# Fitting a minibinder to a charged helical surface

The chemical problem at this site is how to cover small hydrophobic patches that lie among charged side chains. Alanine, valine and isoleucine offer surface for packing, while the arginines, histidines and acidic residues around them need polar partners or access to water. The target is a DUF86 domain-containing protein from a Planctomycetaceae bacterium.

Target sequence: MSRKRDTWLSRIKAVEREHAAVRFATNRLLEEAEHDPTVIKINVSLREIRNASGRLEGTYVVRLFAEFESGLRSCWSAVRGADPPSRAVDLVNGTAARHAIPHDYIENVHAVRNSRNDLVHERVEVGEPISIAKARGDVCRFFGFLPPDW

The starting minibinder, 93 residues long: SFLDLSDEDLDLLYRLARRLPGIRKAREVVRARDEAAARGGSVRESNRAFARALDRFLPPQQREAFVSYLRAARRAGTLHPDYVRSYLESALE

Predicted complex (target, then binder):
């Protein structure tokens, strides 16, 4: 039985798996290029590949949160019969209010939202950014409070 | 129940509800408080009228979640008025 909540959860988790696949391929390329730079067959420098590798996880956190937002918007439209809020903060808080989601799950998602916002606005501090595994866990636990189907 | 909230928290919710005039339920809960004050009610009596009005509009599970949210956020030092407004707006919508 395919339910909307489980379908969206699978889509969110698939973003994390895509990151893992691209991370694997990128790491192998970097290992090879360290010994033989001519393996880079495109007009891109080793430095540019290293920079992309360093940003990869953050890029996928942004995509992960976008997929989560789309799932919340789908549920909102079906449950309320009205357009969902445009701002992510209102979408998260309104969903939590409607489905009685406990405080800690709300705060964990806002932490993911804030980390995504820092990446988008290039306000990256020296501190450790949120990992994609933690982001996925926090958004999926919140998403689990939604009805099974809509 | 919203009657379990302090006058401080009820005052916060009242001020936020006044900023939501496009929402019928927000206007109604604001009116309940203002009418109690107009009848000579104390701040506490007016806030109790407001809390009872809120209880009428929210299902029991949603009421308990909202009250619990406010208490947990205040204990954690993470109470953000914009978040409370967003939550209240959705609850009364």
């Amino acid at each position: 039985m395919s339910r909307k909540r489980d379908t969206w959860l699978s889509r969110i988790k698939a973003v994390e798996r895509e990151h893992a696949a691209v991370r694997f391929a990128t790491n192998r390329l970097l290992e090879e290029a360290e010994h033989d730079p001519t393996v880079i067959k495109i007009n891109v420098s080793l430095r540019e590949i290293r920079n992309a590798s360093g940003r990869l996880e953050g890029t996928y956190v942004v995509r992960l949160f976008a997929e989560f937002e789309s799932g919340l918007r789908s549920c909102w439209s079906a449950v309320r019969g009205a357009d969902p809020p445009s701002r992510a903060v209102d979408l998260v808080n309104g969903t939590a209010a409607r489905h009685a989601i406990p405080h800690d799950y709300i705060e964990n998602v806002h932490a993911v939202r804030n980390s995504r916002n820092d990446l988008v606005h290039e306000r990256v501090e020296v501190g450790e950014p949120i990992s994609i595994a933690k982001a996925r866990g926090d958004v999926c636990r919140f998403f689990g409070f939604l009805p099974p189907d809509w | 129940s919203f009657l379990d909230l302090s006058d401080e928290d009820l005052d916060l919710l009242y001020r936020l509800a006044r900023r939501l005039p496009g929402i019928r339920k927000a206007r109604e809960v604001v009116r309940a408080r203002d009418e109690a004050a107009a009848r000579g009610g104390s701040v506490r009596e007016s806030n109790r009228a407001f809390a009872r009005a809120l209880d009428r509009f929210l299902p029991p599970q949603q009421r308990e979640a909202f009250v619990s949210y406010l208490r947990a956020a205040r204990r954690a030092g993470t109470l953000h008025p914009d978040y409370v407004r967003s939550y209240l707006e959705s609850a009364l919508e």

All structures and effects here come from computation, not from experiment. Each round makes one or more changes to the binder's parent sequence, the best design up to that point, and compares the two.

## Helix 4 and the Arg98 edge

Round 1. If Gln62Arg were adopted, would it be worth keeping for binding?

Prediction: Yes, binding improves greatly, and the change enters the parent sequence. Gln62, in binder helix 4, packs against the target's Arg98 and hydrogen-bonds to its backbone. Arg62 keeps the packing, lacks that bond in this model and brings like charges together, which hardly explains a gain. Binder Thr78 now touches target Glu107, so a subtle shift in pose may contribute.

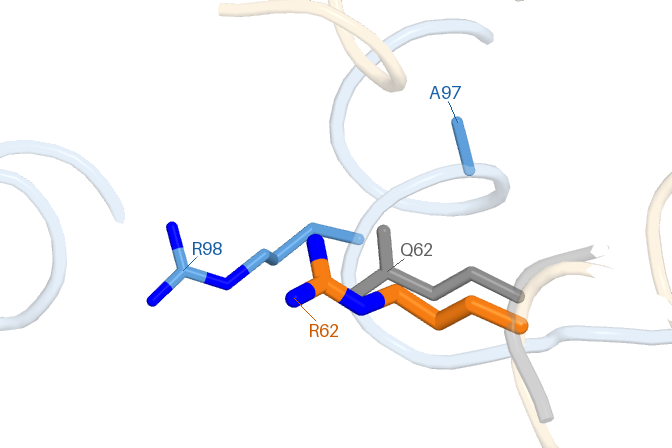
Gln62Arg beside target Ala97 and Arg98, with the old side chain gray, the new one orange and target residues blue. Dashes in these pictures mark polar contacts in a single prediction; a bond that most other predictions lack is treated as absent in the text.

Round 2. Would Pro59Ser leave the binder binding any differently from the parent sequence?

Prediction: Yes, more weakly, so Pro59 stays. Neither residue makes a lasting target contact from this loop. Proline restricts the backbone and may help position helix 4.

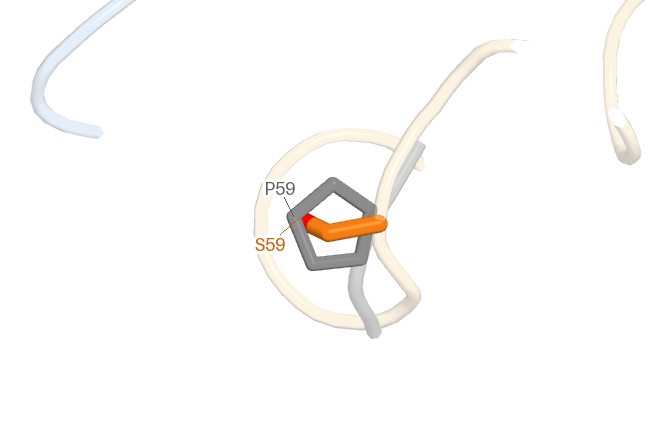
Pro59Ser, with no target residue near enough to be drawn.

Round 3. Does the Arg62Phe variant still hold onto the target as well as before?

Prediction: No, it holds on far less well, and Arg62 stays. Arginine packs against target Arg98, whereas the variant cannot be placed reliably on the target. This edge may favor a flexible, polar side chain over a rigid ring.

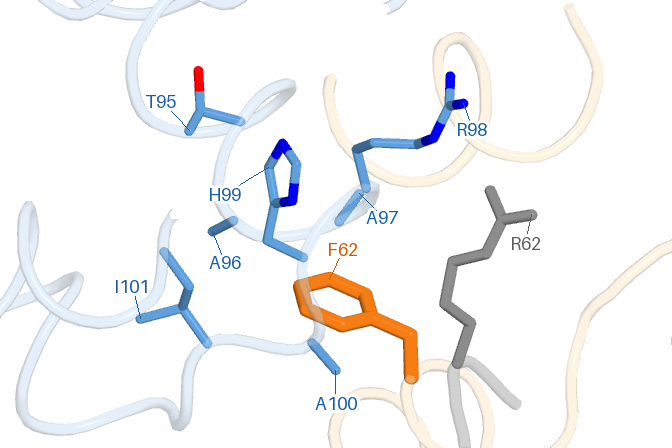
Arg62Phe laid onto the earlier design's pose, near target residues Thr95 through Ile101.

Round 4. Does Ala73Arg give better affinity than the parent sequence has?

Prediction: No, much poorer affinity, and it is dropped. Ala73 in helix 4 grazes target His103, while arginine only brushes target Glu107. Binder Thr78 loses its hydrogen bond to His103 and its packing on Glu107, suggesting that the long side chain disturbs its neighbors.

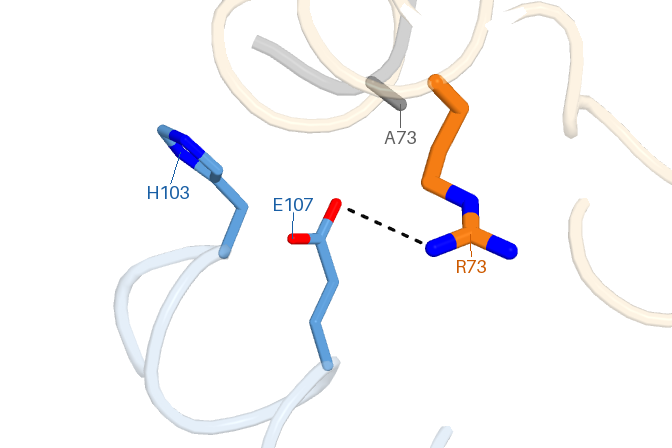
Ala73Arg near target His103 and Glu107.

## Helix 5 and its surroundings

Round 5. What is the likely effect of Gln61Arg, Tyr83Leu and Ala91His together?

Prediction: Likely a large loss in binding, so none is kept. In the parent sequence, Gln61 of helix 4 rests on target Ala100. In helix 5, Tyr83 packs on target Val89, Asn93 and His110 and hydrogen-bonds to Arg113, while Ala91 skims target Ala97. The variant has no dependable pose, and the loss cannot be assigned to one change.

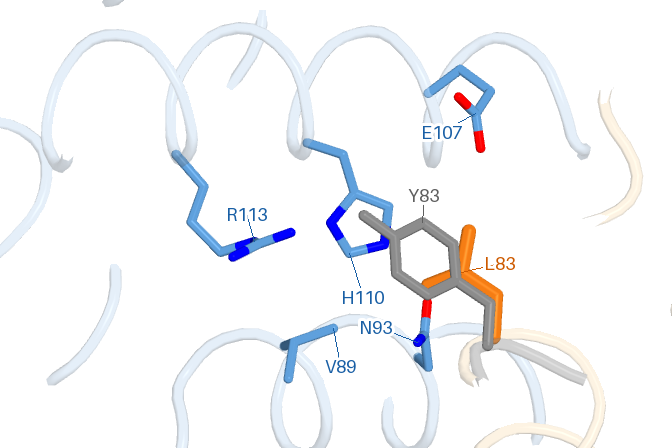
Tyr83Leu laid onto the earlier design's pose, near target Val89, Asn93, His110 and Arg113.

Round 6. Suppose the binder must be at least as good as the parent sequence. Does Ser90Gly clear that bar?

Prediction: Yes, and surpasses it, so Gly90 is carried forward. Ser90 in helix 5 hydrogen-bonds to target Arg80 and to the backbone of target Gly94, against which it also packs. Glycine gives up the Gly94 contacts and bonds to Arg80 through its own backbone. Removing the side chain may let the helices settle together more comfortably.

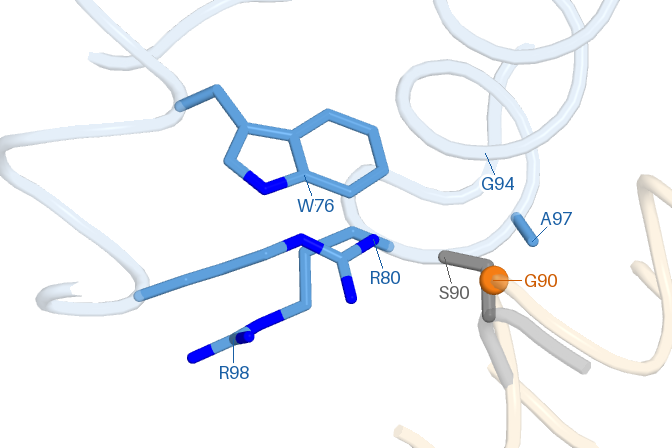
Ser90Gly among target Trp76, Arg80, Gly94, Ala97 and Arg98.

Round 7. Would Asp82Glu be worth keeping for binding?

Prediction: Not especially; binding barely changes, and Asp82 remains. Neither acid steadily engages the target from this helix 5 position, and the extra methylene leaves the charge as it was.

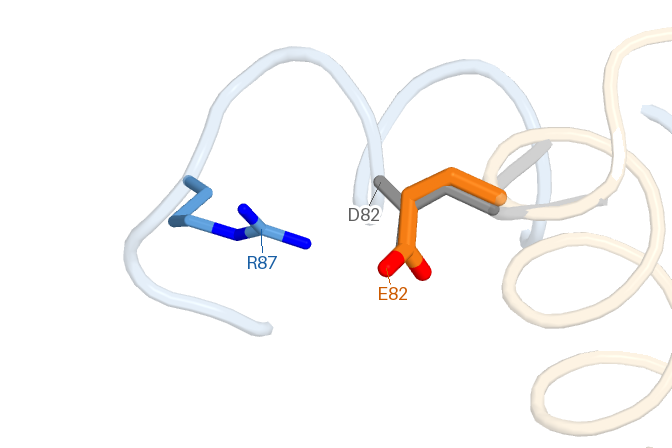
Asp82Glu near target Arg87.

## Around His103 and Glu107

Round 8. Would Ala73Lys make the binder bind any differently?

Prediction: Yes, more weakly, so alanine stays. Lysine trades a light touch on target His103 for a salt bridge with target Glu107. The ion pair may not repay the cost of ordering a long side chain and stripping water from both charges.

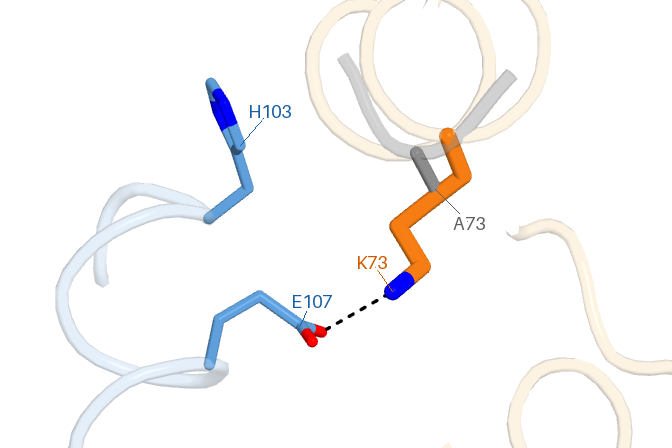
Ala73Lys near target His103 and Glu107.

Round 9. With Ser46Ala, Ala72Gly and Ala73Arg, does the binder hold on as well as before?

Prediction: No, it holds on less well, and the set is dropped. Position 46 in helix 3 has no steady target contact either way. Gly72 retains only a trace of alanine's packing on target His103, and Arg73 forms a salt bridge with target Glu107. The effects cannot be separated, but the result fits the other losses with a long cation at 73.

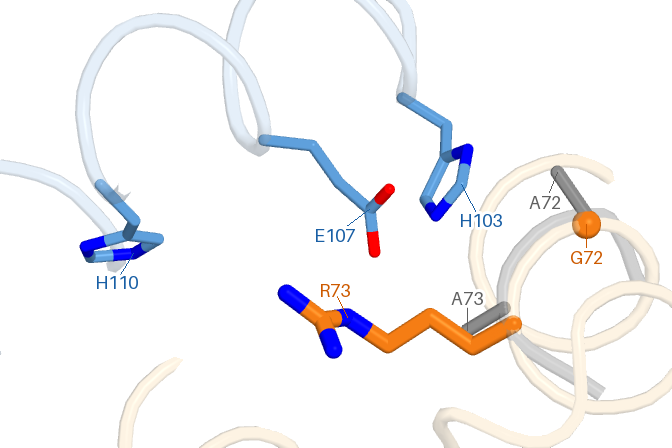
Ala73Arg and Ala72Gly beside target His103, Glu107 and His110.

Round 10. Do Ala73Ser, Ala91Leu and Glu93Gln together give better affinity?

Prediction: No, about equal affinity, so the parent sequence stands. Ser73 gains a hydrogen bond to target His103, and Leu91 packs on target Ala97, which alanine only skims. In the terminal loop, Gln93 keeps glutamate's faint contact with target Arg80 but not with Trp76. Binder Tyr87 loses its packing on target Ala96, so gains and losses may cancel.

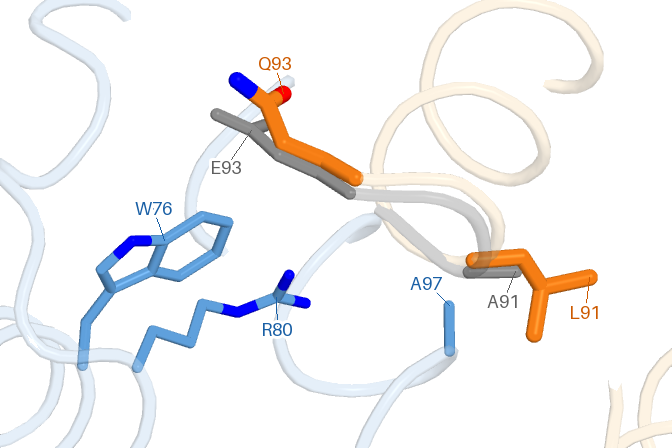
Glu93Gln and Ala91Leu near target Trp76, Arg80 and Ala97.

## The central packing of helices 4 and 5

Round 11. What is the likely effect of Ser86Pro?

Prediction: Likely a large loss in binding, and Ser86 stays. Serine hydrogen-bonds to target Asn93 and packs against it. Proline touches target Asp90 and Asn93 but has neither a hydroxyl nor a backbone NH, and probably distorts helix 5. Binder Tyr83 gains a backbone bond to Asn93 but leaves target His110, and binder Gly90 loses its bond to target Arg80.

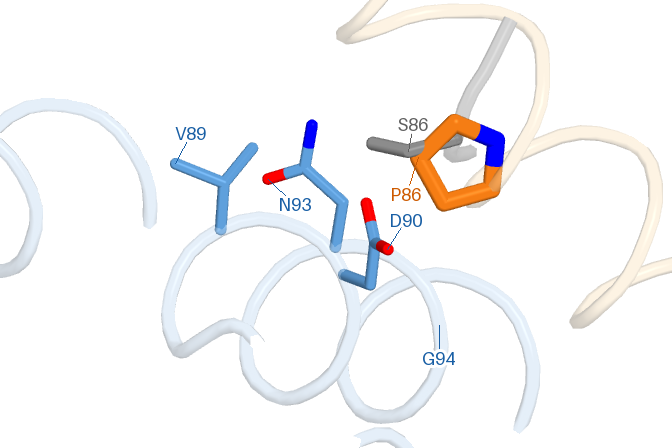
Ser86Pro facing target Val89, Asp90, Asn93 and Gly94.

Round 12. Does a variant with Ala72Gly, Ala76Gln and Tyr83Met at least match the parent sequence?

Prediction: Yes, and surpasses it, so all three are carried forward. Gly72 loosens alanine's contact with target His103. Gln76, also in helix 4, packs on that histidine, which Ala76 only grazes, and hydrogen-bonds to target Asp104. The backbone of binder Ala73 gains a bond to His103. Met83 preserves tyrosine's packing on target Val89 and His110 without the bond to Arg113. A closer polar fit around His103 is plausible, but the credit belongs to the set.

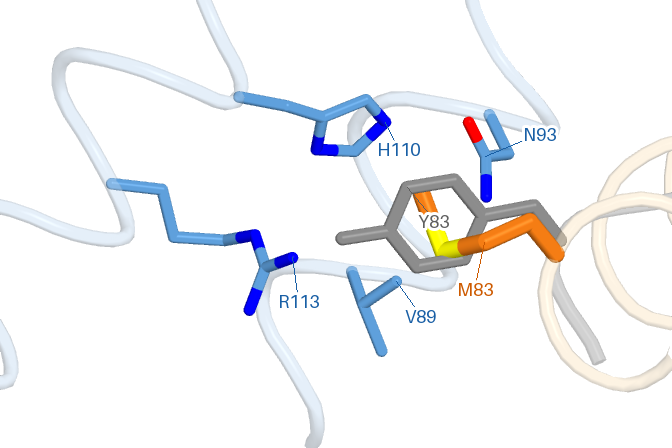
Tyr83Met near target Val89, Asn93, His110 and Arg113.

Round 13. If Arg85Tyr were adopted, would it be worth keeping?

Prediction: No, binding declines sharply, and Arg85 stays. Neither side chain makes a sustained target contact from helix 5, although binder Tyr69 loses its packing on target Ile106. The contacts leave the size of the loss unexplained.

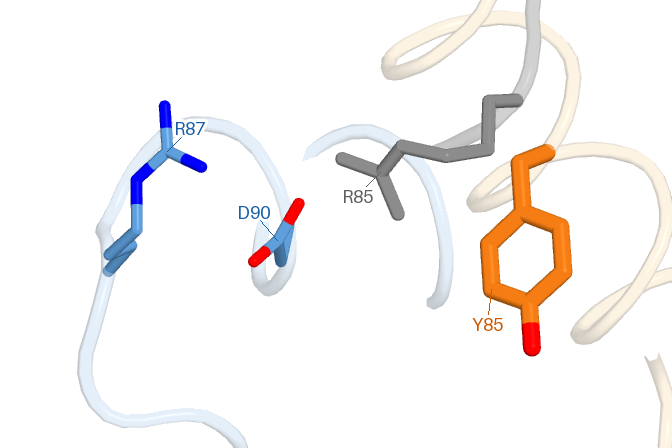
Arg85Tyr near target Arg87 and Asp90.

Round 14. Would Tyr87Phe leave the binder binding any differently?

Prediction: Yes, far more weakly, so Tyr87 stays. This helix 5 tyrosine packs on target Ala96 and Ala97, and phenylalanine adds target Asn93 and Ile106. However, binder Tyr69 leaves Ile106, Gln76 loses its bond to target Asp104, and Thr78 comes off target Glu107. Without its hydroxyl, the ring may settle differently and displace helix 4.

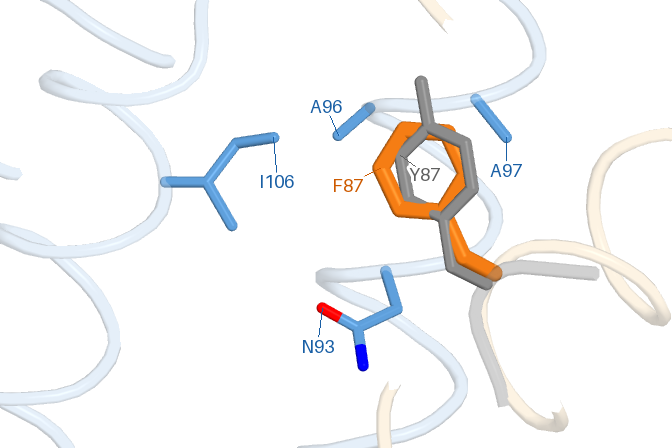
Tyr87Phe against target Asn93, Ala96, Ala97 and Ile106.

Round 15. Does the Ala91Val variant hold on as well as before?

Prediction: No, it holds on less well, and Ala91 remains. Both residues only skim target Ala97. Binder Arg62, which by now hydrogen-bonds to the backbone of target Arg98, loses that bond. Since leucine is tolerated here alongside other changes, valine's branching next to the helix backbone is a likelier cause than size.

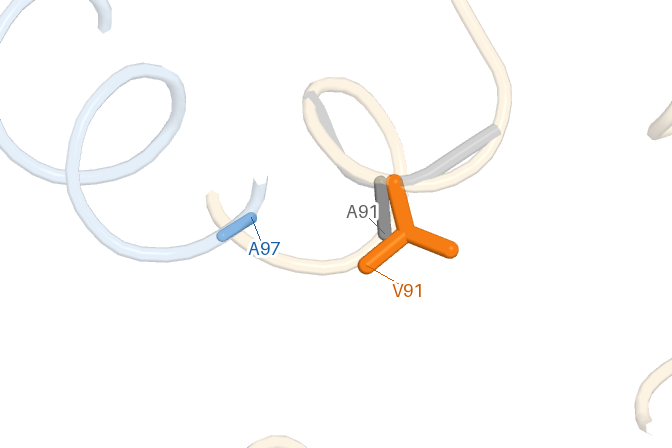
Ala91Val beside target Ala97.

## The His103 patch and the interface rim

Round 16. Does Tyr69His give better affinity than the parent sequence has?

Prediction: No, about equal affinity, so Tyr69 is retained. Histidine keeps this helix 4 position packed on target His103 and Ile106 and adds side-chain and backbone hydrogen bonds to His103. Binder Gln76 switches its bond from target Asp104 to His103, and Tyr87 reaches target Asn93. Binder Ala73 loses its bond to His103, and Thr78 its packing on target Glu107. The network seems to rearrange without net benefit.

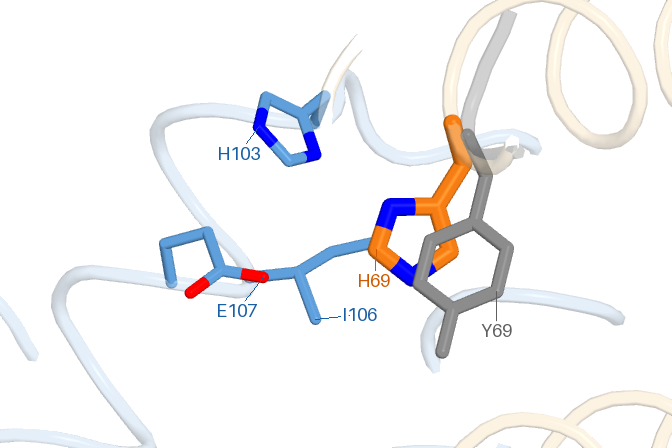
Tyr69His beside target His103, Ile106 and Glu107.

Round 17. What is the likely effect of Glu93Asp?

Prediction: Likely no real change, and Glu93 stays. Glutamate brushes target Arg80, while aspartate hydrogen-bonds to it through the backbone. A bond at the mobile end of the chain may be worth little.

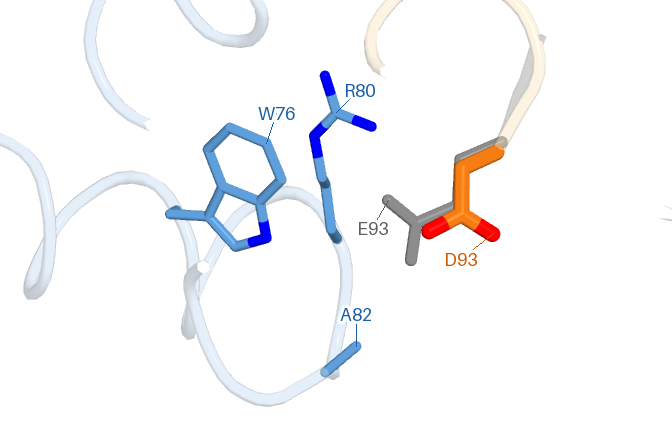
Glu93Asp near target Trp76, Arg80 and Ala82.

Round 18. Is a variant with Arg62Trp, Tyr69Thr and Gly72Tyr at least as good as the parent sequence?

Prediction: No, it falls far short and is dropped. In the parent sequence, Arg62 packs and hydrogen-bonds at target Arg98, Tyr69 covers target His103 and Ile106, and Gly72 lies lightly against His103. No trustworthy pose emerges for the variant. The result echoes Arg62Phe, but shrinking position 69 or enlarging 72 could also be responsible.

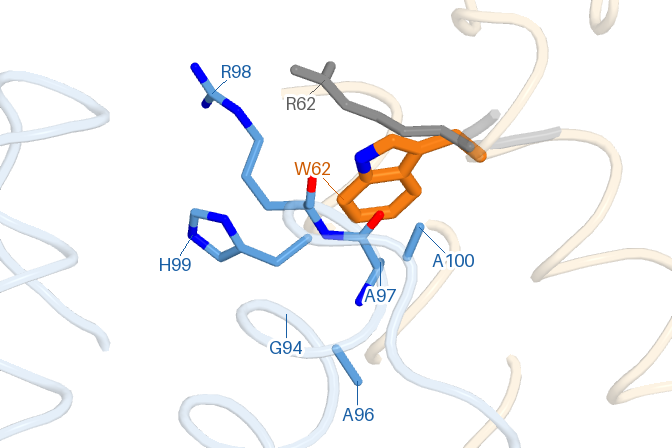
Arg62Trp laid onto the earlier design's pose, near target Gly94 and Ala96 through Ala100.

## The whole interface

The best design overall comes from round 12 and carries Gln62Arg, Ala72Gly, Ala76Gln, Tyr83Met and Ser90Gly. It is predicted to bind far better than the starting design, with a confidently modelled interface.

Final sequence: SFLDLSDEDLDLLYRLARRLPGIRKAREVVRARDEAAARGGSVRESNRAFARALDRFLPPQRREAFVSYLRGARRQGTLHPDMVRSYLEGALE

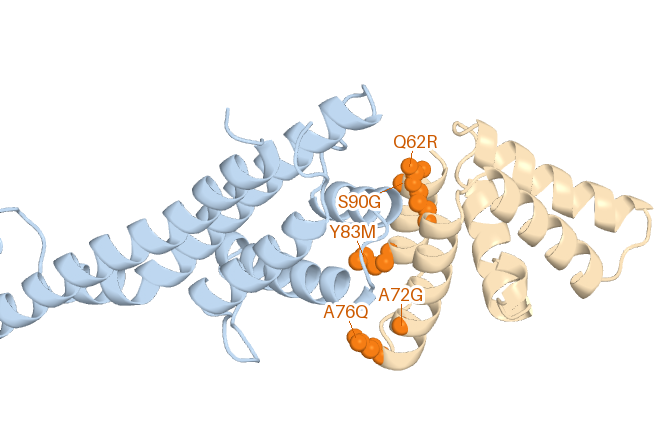
The final complex, with the target pale blue, the binder pale orange and side chains that differ from the start as orange spheres.

## What this target wants from a binder

Along binder helix 4, the predictions favor arginine at 62 against target Arg98, despite the like charges, with Gln61 and Ala65 resting on target Ala100. Tyrosine or histidine at 69 covers target His103 and Ile106. A small residue at 73 suits His103, and binder Gln76 and Thr78 supply polar partners for target Asp104 and Glu107. Gly72, Gln76 and Met83 are supported only as a group.

Along helix 5, they favor packing from 83 onto target Val89 and His110, serine at 86 to bond with target Asp90 and Asn93, tyrosine at 87 over target Ala96 and Ala97, and glycine at 90, whose backbone meets target Arg80. Conservative swaps at binder positions 82 and 93 matter little.

The predictions disfavor an aromatic ring at 62, long cations at 73, proline at 86, phenylalanine at 87 and valine at 91. They also favor keeping Pro59 and Arg85, although neither steadily touches the target. On this surface, an added salt bridge or packing contact is no guarantee of a predicted gain, especially when neighboring contacts are lost.